# Designing a minibinder against a GspE/PulE family protein

The target was a GspE/PulE family protein from Gammaproteobacteria.

Target sequence: GSGKSTTLYAILSALNTPGRNILTVEDPVEYELDGIGQTQVNTRVDMSFARGLRAILRQDPDVVMVGEIRDTETAQIAVQASLTGHLVLSTL

Starting binder sequence: QSLFEFVKNLLKSHYKIVNKEAESEEEKKIVKKTKKVNEKLFKKYEKKLEEGEEAEAILFFHKPKNDIDIDKILAIAEKDLESQ

Predicted structure:
């Protein structure tokens, strides 16, 4: 599924305006997006999707992108974040 | 329960909550619009899985706020449906 990252990046670019805080967790980061805080999954240092998502939510972002949902923990965190006012984008 | 079924039920629960919590008519319109697009995306994914195909779906989890141009975002996501 390589086409979905292209669509997600298009959506992020459309949202990427000054004053909007956009943070991501990805595996891997495909390419850098100016003004977006992108975090890459790295299991060697326990940077999982769930852990990364929790960490970036502490920064009070406006928009969060999770590259894909691979487990129920990540899905639950994504929904909780959306209920507190974040826009959450992901894939399944 | 599979991850697919878990997420399917999670989306249903999510949209029930955000619809109930919507405070204005504009927020209710945003919830309805977003839900409709998410359901289309998820339904296409579900159909491909039933046919034994590999599939991916874009997901939105969103409590509406008026400061985001949701129409633009949903249009991009809907264009993805047409490209599959």
């Amino acid at each position: 599924g390589s086409g979905k990252s292209t669509t997600l990046y298009a959506i992020l670019s459309a949202l990427n305006t000054p004053g909007r805080n956009i943070l991501t967790v990805e595996d891997p980061v495909e390419y850098e997006l100016d003004g977006i805080g992108q975090t890459q999954v790295n299991t060697r240092v326990d940077m999982s999707f769930a852990r990364g998502l929790r960490a970036i939510l502490r920064q009070d972002p406006d928009v969060v992108m999770v590259g894909e949902i691979r487990d129920t923990e990540t899905a639950q965190i994504a929904v909780q974040a959306s209920l507190t006012g974040h826009l959450v984008l992901s894939t399944l | 329960q599979s991850l697919f079924e878990f997420v399917k039920n999670l989306l249903k629960s999510h949209y029930k909550i955000v619809n109930k919590e919507a405070e204005s008519e504009e927020e209710k319109k945003i919830v309805k619009k977003t839900k409709k697009v998410n359901e289309k995306l998820f339904k296409k994914y579900e159909k491909k899985l039933e046919e034994g195909e590999e599939a991916e779906a874009i997901l939105f989890f969103h409590k509406p706020k008026n400061d985001i141009d949701i129409d633009k975002i949903l249009a991009i996501a809907e264009k993805d449906l047409e490209s599959q």

All structures and binding outcomes described here were predicted by computation, and none was measured in an assay.

## 1. E56M and K63I

The binder substitutions E56M and K63I left predicted binding about level with the starting design, which remained the baseline. M56 still touched target K4 and also reached T91, while I63 only grazed target S82, L83 and G85. Binder D80 lost its salt bridge to target K4, with no evident net cost.

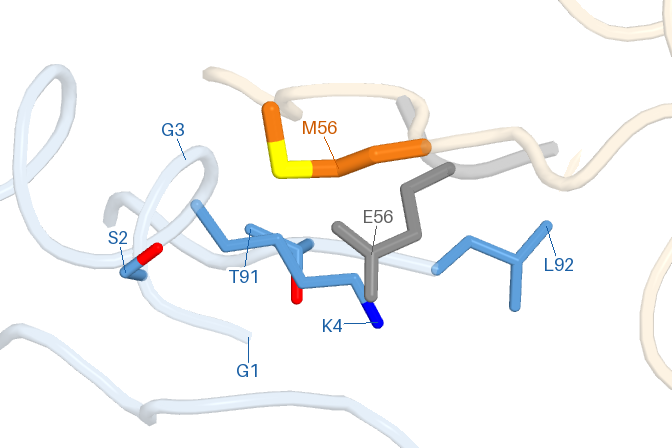
E56M is shown with target G1, S2, G3, K4, T91 and L92, with the old side chain gray, the new one orange and target residues blue. Dashes in these pictures mark polar contacts in a single prediction; a bond that most other predictions lack is treated as absent in the text.

## 2. K63N

K63N alone was predicted to improve binding and became the baseline. The loop lysine had rested against target L83, whereas asparagine hydrogen-bonded to the backbone of target S82 and L83. Binder F61 and H62 also gained backbone hydrogen bonds to target S82. The short amide probably anchored the loop, outweighing a lost bond between binder D67 and target R20.

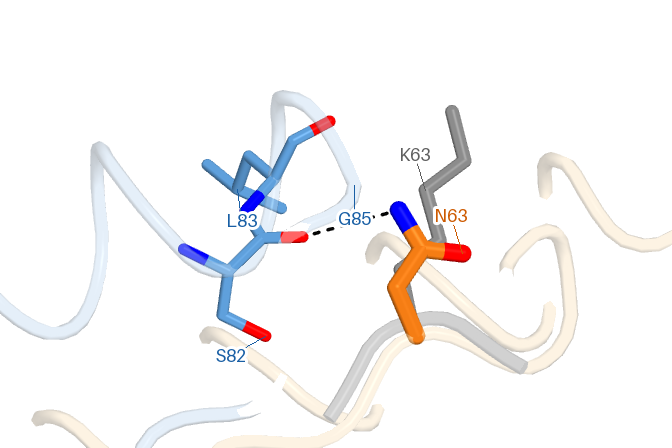
K63N is shown beside target S82, L83 and G85.

## 3. F6Y and Y15E

With F6Y and Y15E in the first helix, predicted affinity was essentially unchanged, and the baseline stood. Y6 preserved the ring's contacts with target T72, A75 and Q76 and added a hydrogen bond to Q76. Binder position 15 made no lasting target contact in either form.

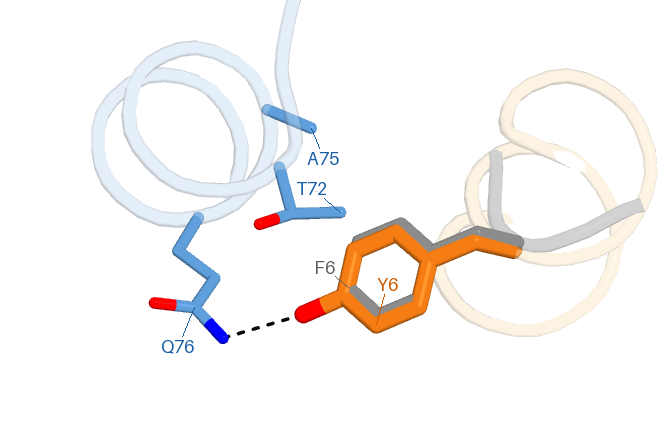
F6Y is shown with target T72, A75 and Q76.

## 4. L10F and F61E

The L10F and F61E mutant was a far poorer predicted binder and was discarded. On the binder's strand, F61 had nestled against target A78, V79 and V88. Glutamate touched only target S82 and lost the backbone pairing with V88, suggesting that a charge suited this hydrophobic patch badly. In the first helix, F10 kept target V79 but lost A75 and Q76, so either substitution could have contributed.

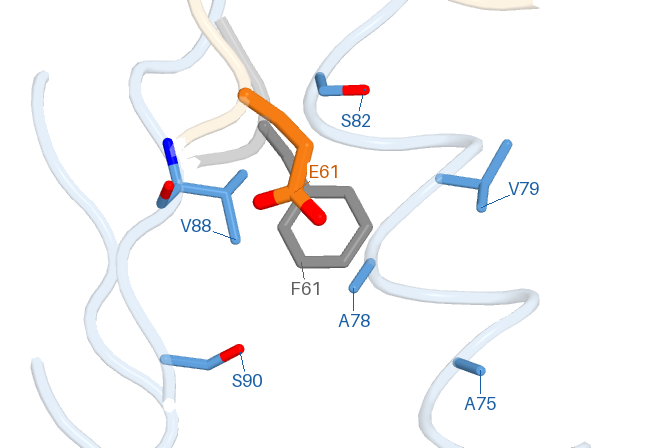
F61E is shown among target A75, A78, V79, S82, V88 and S90.

## 5. L10V and N63Y

L10V with N63Y was predicted to impair binding, so neither was kept. The shorter V10 reached target V79 but no longer A75 or Q76. Y63 leaned on target G85 and gave up asparagine's hydrogen bonds to the target backbone. Both losses were plausible causes, as was binder H14's reduced contact with target S82 and L83.

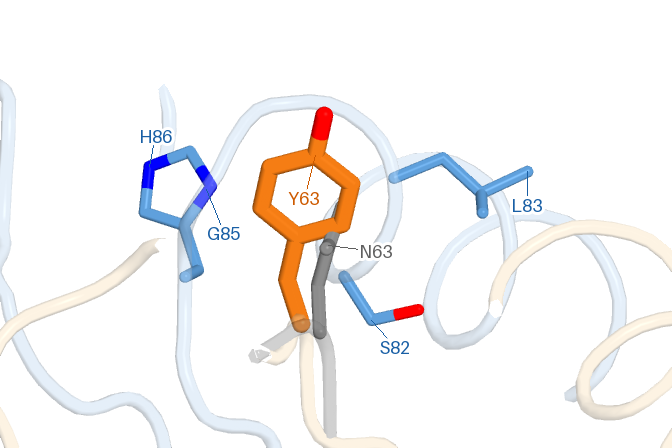
N63Y is shown near target S82, L83, G85 and H86.

## 6. H62Q and N66Q

Predicted affinity was lower with the loop substitutions H62Q and N66Q, which were dropped. Q66 traded a hydrogen bond to the backbone of target G85 for bonds to those of D62 and L87. Binder Q62 stayed against target L87, but both it and binder F61 lost their backbone bonds to target S82. The new bonds apparently did not make up for that anchoring.

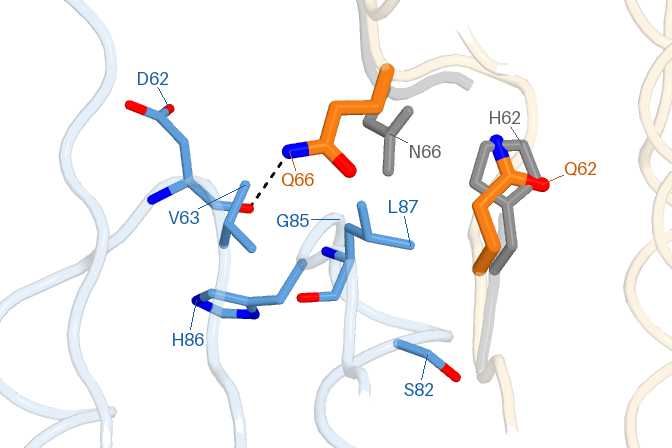
N66Q and H62Q are shown with target D62, V63, S82, G85, H86 and L87.

## 7. F60E and F61I

The strand substitutions F60E and F61I made little difference to predicted binding and were not adopted. E60 retained target L89 but lost I11. I61 lay against target V79, S82 and V88 with its backbone hydrogen bonds intact, which suggested that a nonaromatic hydrophobic residue could serve here.

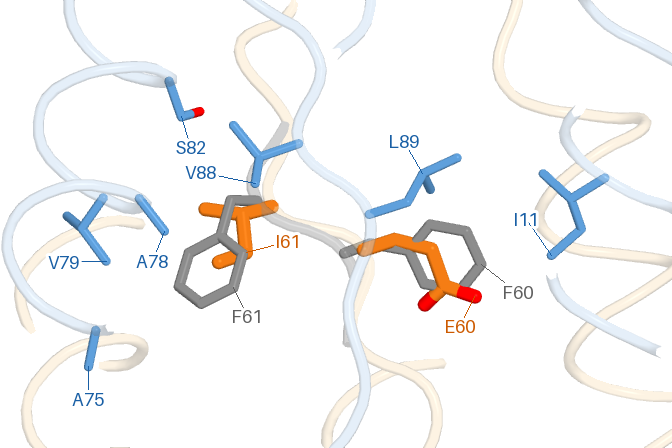
F61I and F60E are shown with target I11, A78, V79, S82, V88 and L89.

## 8. I17K and I68Q

Together, I17K and I68Q were predicted to diminish binding, leaving the baseline in place. K17, in the first helix, still touched target L83. Loop residue I68 had lain against target R20 and L87, but glutamine found no stable partner, and binder I70 also lost target L87. Reduced nonpolar cover of that leucine was a likely cost, though K17 may have added to it.

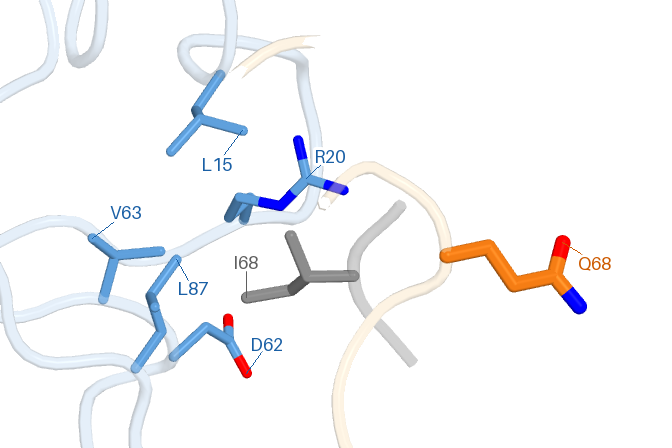
I68Q is shown near target L15, R20, D62, V63 and L87.

## 9. E56F and Q84D

The mutant carrying E56F and Q84D roughly matched the baseline in predicted affinity and did not replace it. In its loop, F56 touched target G3 as well as K4. At the binder's C-terminus, D84 lost glutamine's hydrogen bond to target K4. These changes were either minor or offset each other.

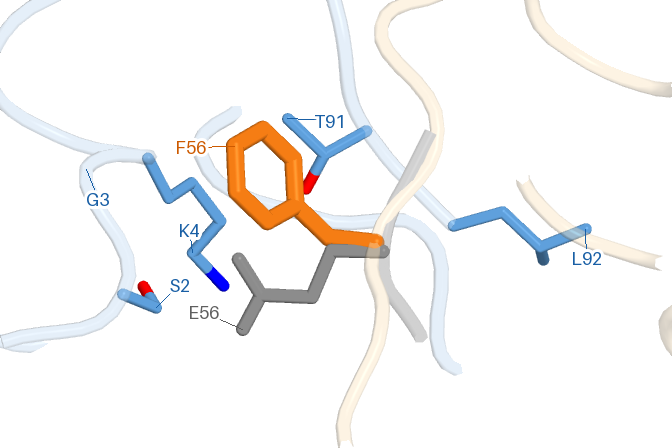
E56F is shown beside target S2, G3, K4, T91 and L92.

## 10. V18M and I70L

V18M and I70L gave a poorer predicted binder, which was set aside. In the first helix, M18 only brushed target L83, as valine had, and in the third, L70 kept the contact with target L87. Farther away, binder Y45 lost target L92, and binder D80 no longer packed against target K4. Contacts at the substituted positions did not explain the decline.

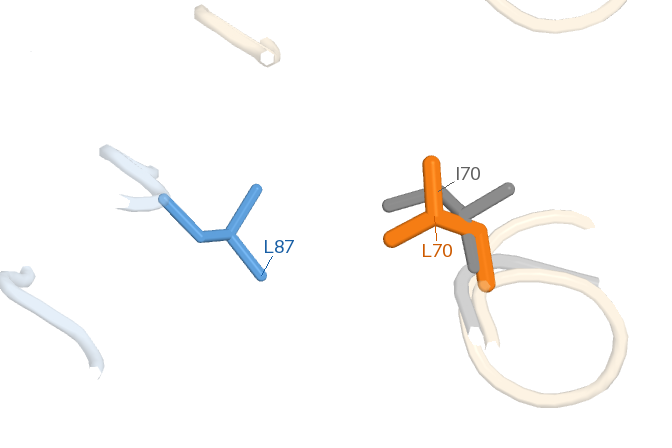
I70L is shown next to target L87.

## 11. F6Y and F60V

Combining F6Y with F60V was predicted to boost binding, and this mutant became the baseline. Y6 again added a hydrogen bond to target Q76, while V60 kept target L89 and let go of I11. Valine's preference for strands may have helped. However, F6Y had brought no net gain alongside Y15E, and neither substitution was tested alone, so the credit could not be assigned.

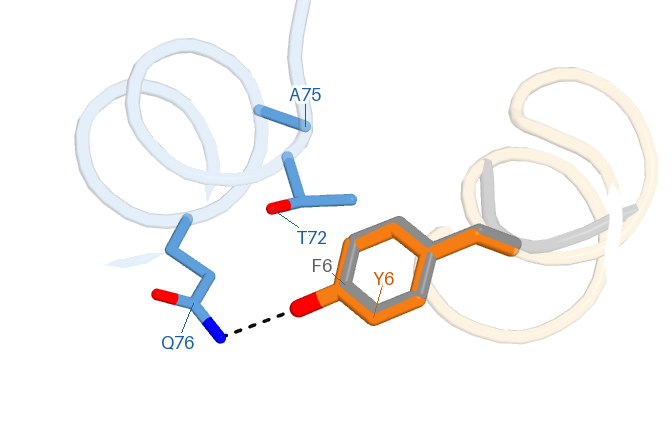
F6Y is shown against target T72, A75 and Q76.

## 12. L59V and I68Y

L59V and I68Y were predicted to impair binding and were not carried forward. V59 maintained the strand pairing with target S90, but its packing shrank from target S90, T91 and L92 to T91 alone. Y68 gained hydrogen bonds to the backbone of target D62 and G85, while binder I70 lost target L87. The lost packing seemingly outweighed the added bonds.

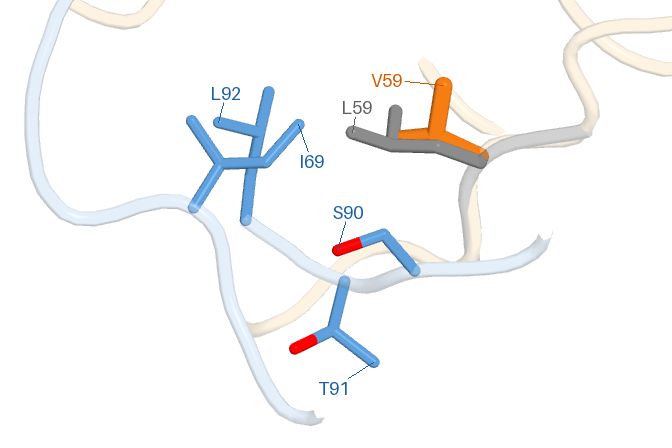
L59V is shown with target I69, S90, T91 and L92.

## 13. L3S and F61L

With L3S and F61L, predicted affinity was lower, and the baseline held. At the start of the first helix, L3 had spanned target I69 through T72 and L92, whereas the small, polar serine scarcely reached R70. L61 kept target V79 and V88 but lost A78 and the backbone bond to S82. The larger loss of contact pointed to L3S, without isolating it.

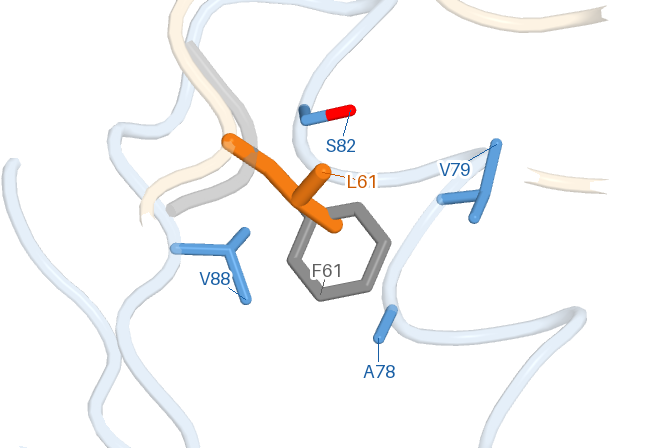
F61L is shown among target A78, V79, S82 and V88.

## 14. K33R and I73V

Predicted binding stayed about the same with K33R and I73V, and neither was retained. Binder position 33, in the second helix, had no persistent target contact before or after. V73, in the third, met target I11 and L15 as isoleucine had, so a slightly smaller hydrophobic residue appeared sufficient.

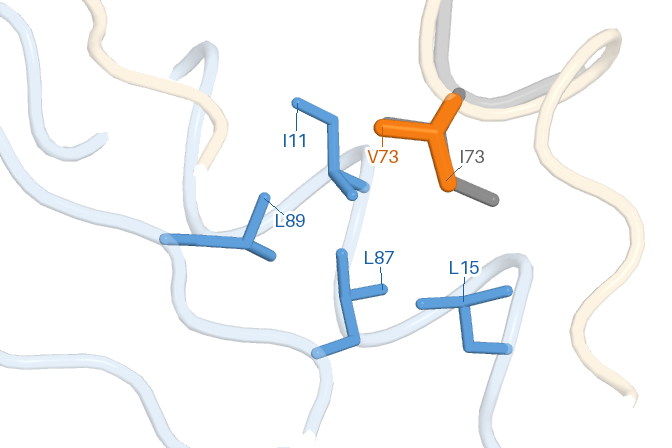
I73V is shown with target I11, L15, L87 and L89.

## 15. V7W and N66T

V7W and N66T were predicted to diminish binding sharply and were rejected. V7 had touched only target L92, while tryptophan also reached I69, A75 and V79. Its bulk may have displaced neighbors in the first helix, since binder L3 lost target T72 and L92, and binder Y6 stopped packing against target Q76. Meanwhile, T66 touched target G85 without asparagine's hydrogen bond, another possible cost.

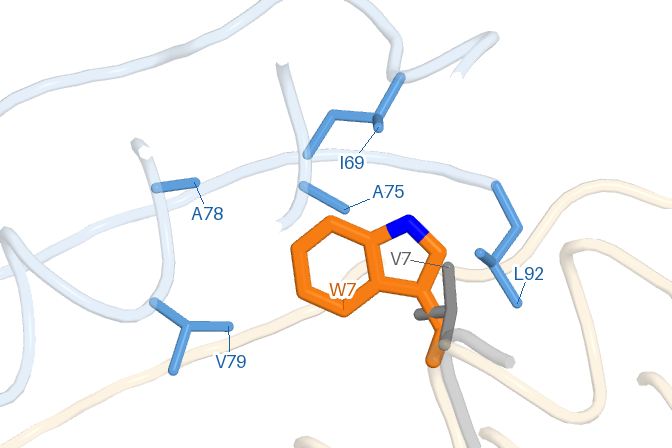
V7W is shown among target I69, A75, A78, V79 and L92.

## 16. F4I and L41Y

The F4I and L41Y mutant was a better predicted binder and took over as the baseline. In the second helix, Y41 reached target K4, where leucine had made no regular contact. In the first, I4 only skimmed target L92, against which phenylalanine had packed. A tyrosine ring lying along the lysine could explain the gain, but the substitutions were not tested separately.

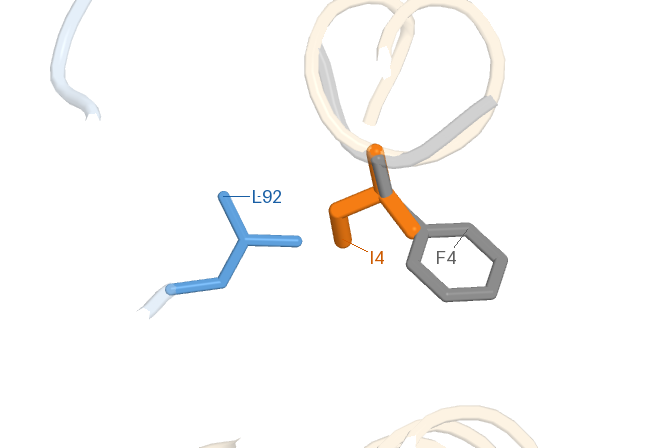
F4I is shown beside target L92.

## 17. V60R and I73K

Predicted affinity was far lower with V60R and I73K, and both were discarded. R60 still touched target L89, but K73 abandoned isoleucine's packing against target I11 and L15, and binder I58 lost target K4 and L8. A charge facing this hydrophobic helix surface was the likeliest problem. Binder position 60 had tolerated glutamate in mutant 7, although arginine could have behaved differently.

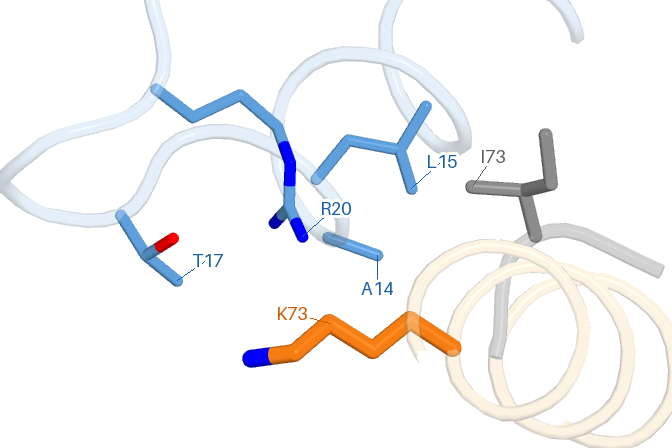
I73K is shown with target A14, L15, T17 and R20, with the old binder overlaid on the new pose.

## 18. N19L

N19L had no appreciable effect on predicted binding, so the baseline was unchanged. Neither side chain at this position in the first helix engaged the target consistently, which probably left the added hydrophobicity with nothing to act on.

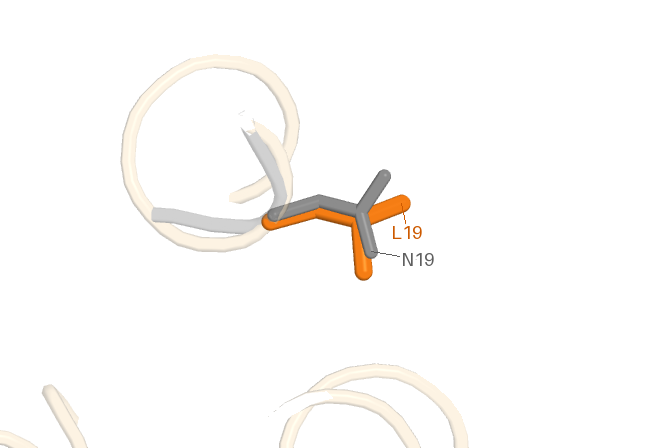
N19L is shown with no target residue near enough to draw.

## 19. F61L and I76V

F61L with I76V left predicted affinity much as it was, and the baseline was kept. L61 held target A78, V79 and V88, though not the backbone bond to S82. V76, in the third helix, kept target I11 but lost A10. Leucine's acceptance here strengthened the inference that L3S had driven the decline in mutant 13.

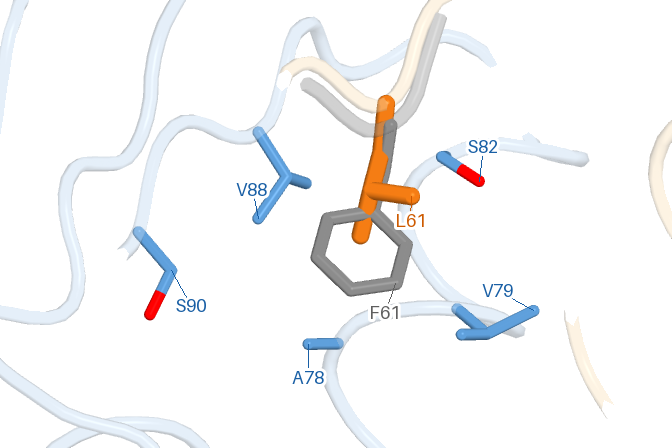
F61L is shown with target A78, V79, S82, V88 and S90.

## The final design and what the target favored

The best design was mutant 16, which carried F4I, F6Y, L41Y, F60V and K63N and was a far better predicted binder than the start.

Final binder sequence: QSLIEYVKNLLKSHYKIVNKEAESEEEKKIVKKTKKVNEKYFKKYEKKLEEGEEAEAILVFHNPKNDIDIDKILAIAEKDLESQ

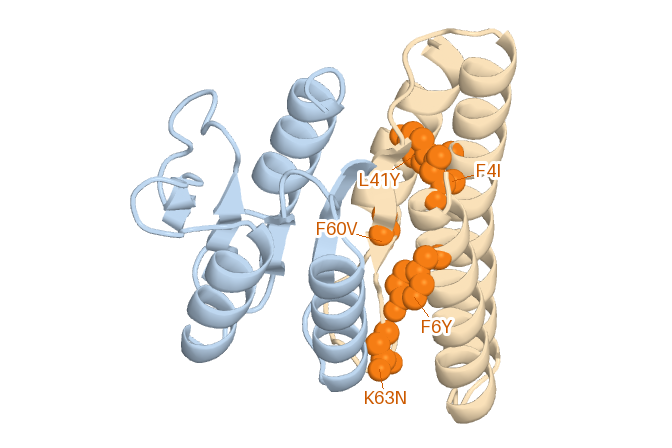
The final complex is shown with the target pale blue, the binder pale orange and the side chains changed from the start as orange spheres.

The predictions favored a binder strand whose A57, L59 and F61 paired with the backbone of target L92, S90 and V88. Binder position 61 suited a hydrophobic side chain, whether phenylalanine, isoleucine or leucine, and position 60 needed no ring. In the following loop, short amides at 63 and 66 bonded to the target backbone around L83 and G85, and K63N was the only predicted gain traced to a single substitution.

Around the strand, the models favored moderately sized aliphatic residues: binder L3, V7 and L10 against target T72, L92 and V79, binder I68 and I70 over target L87, and isoleucine or valine at binder 73 and 76 against target I11. Tyrosines at binder 6 and 41, reaching target Q76 and K4, each belonged to a favorable pair.

The changes to avoid, all inferred from paired substitutions, were charge at binder 61 or 73, great bulk at 7, shorter side chains at 3, 10 or 59, and polar replacements at 68. Extra contacts did not raise predicted affinity when they came at the expense of this packing or the loop's anchoring.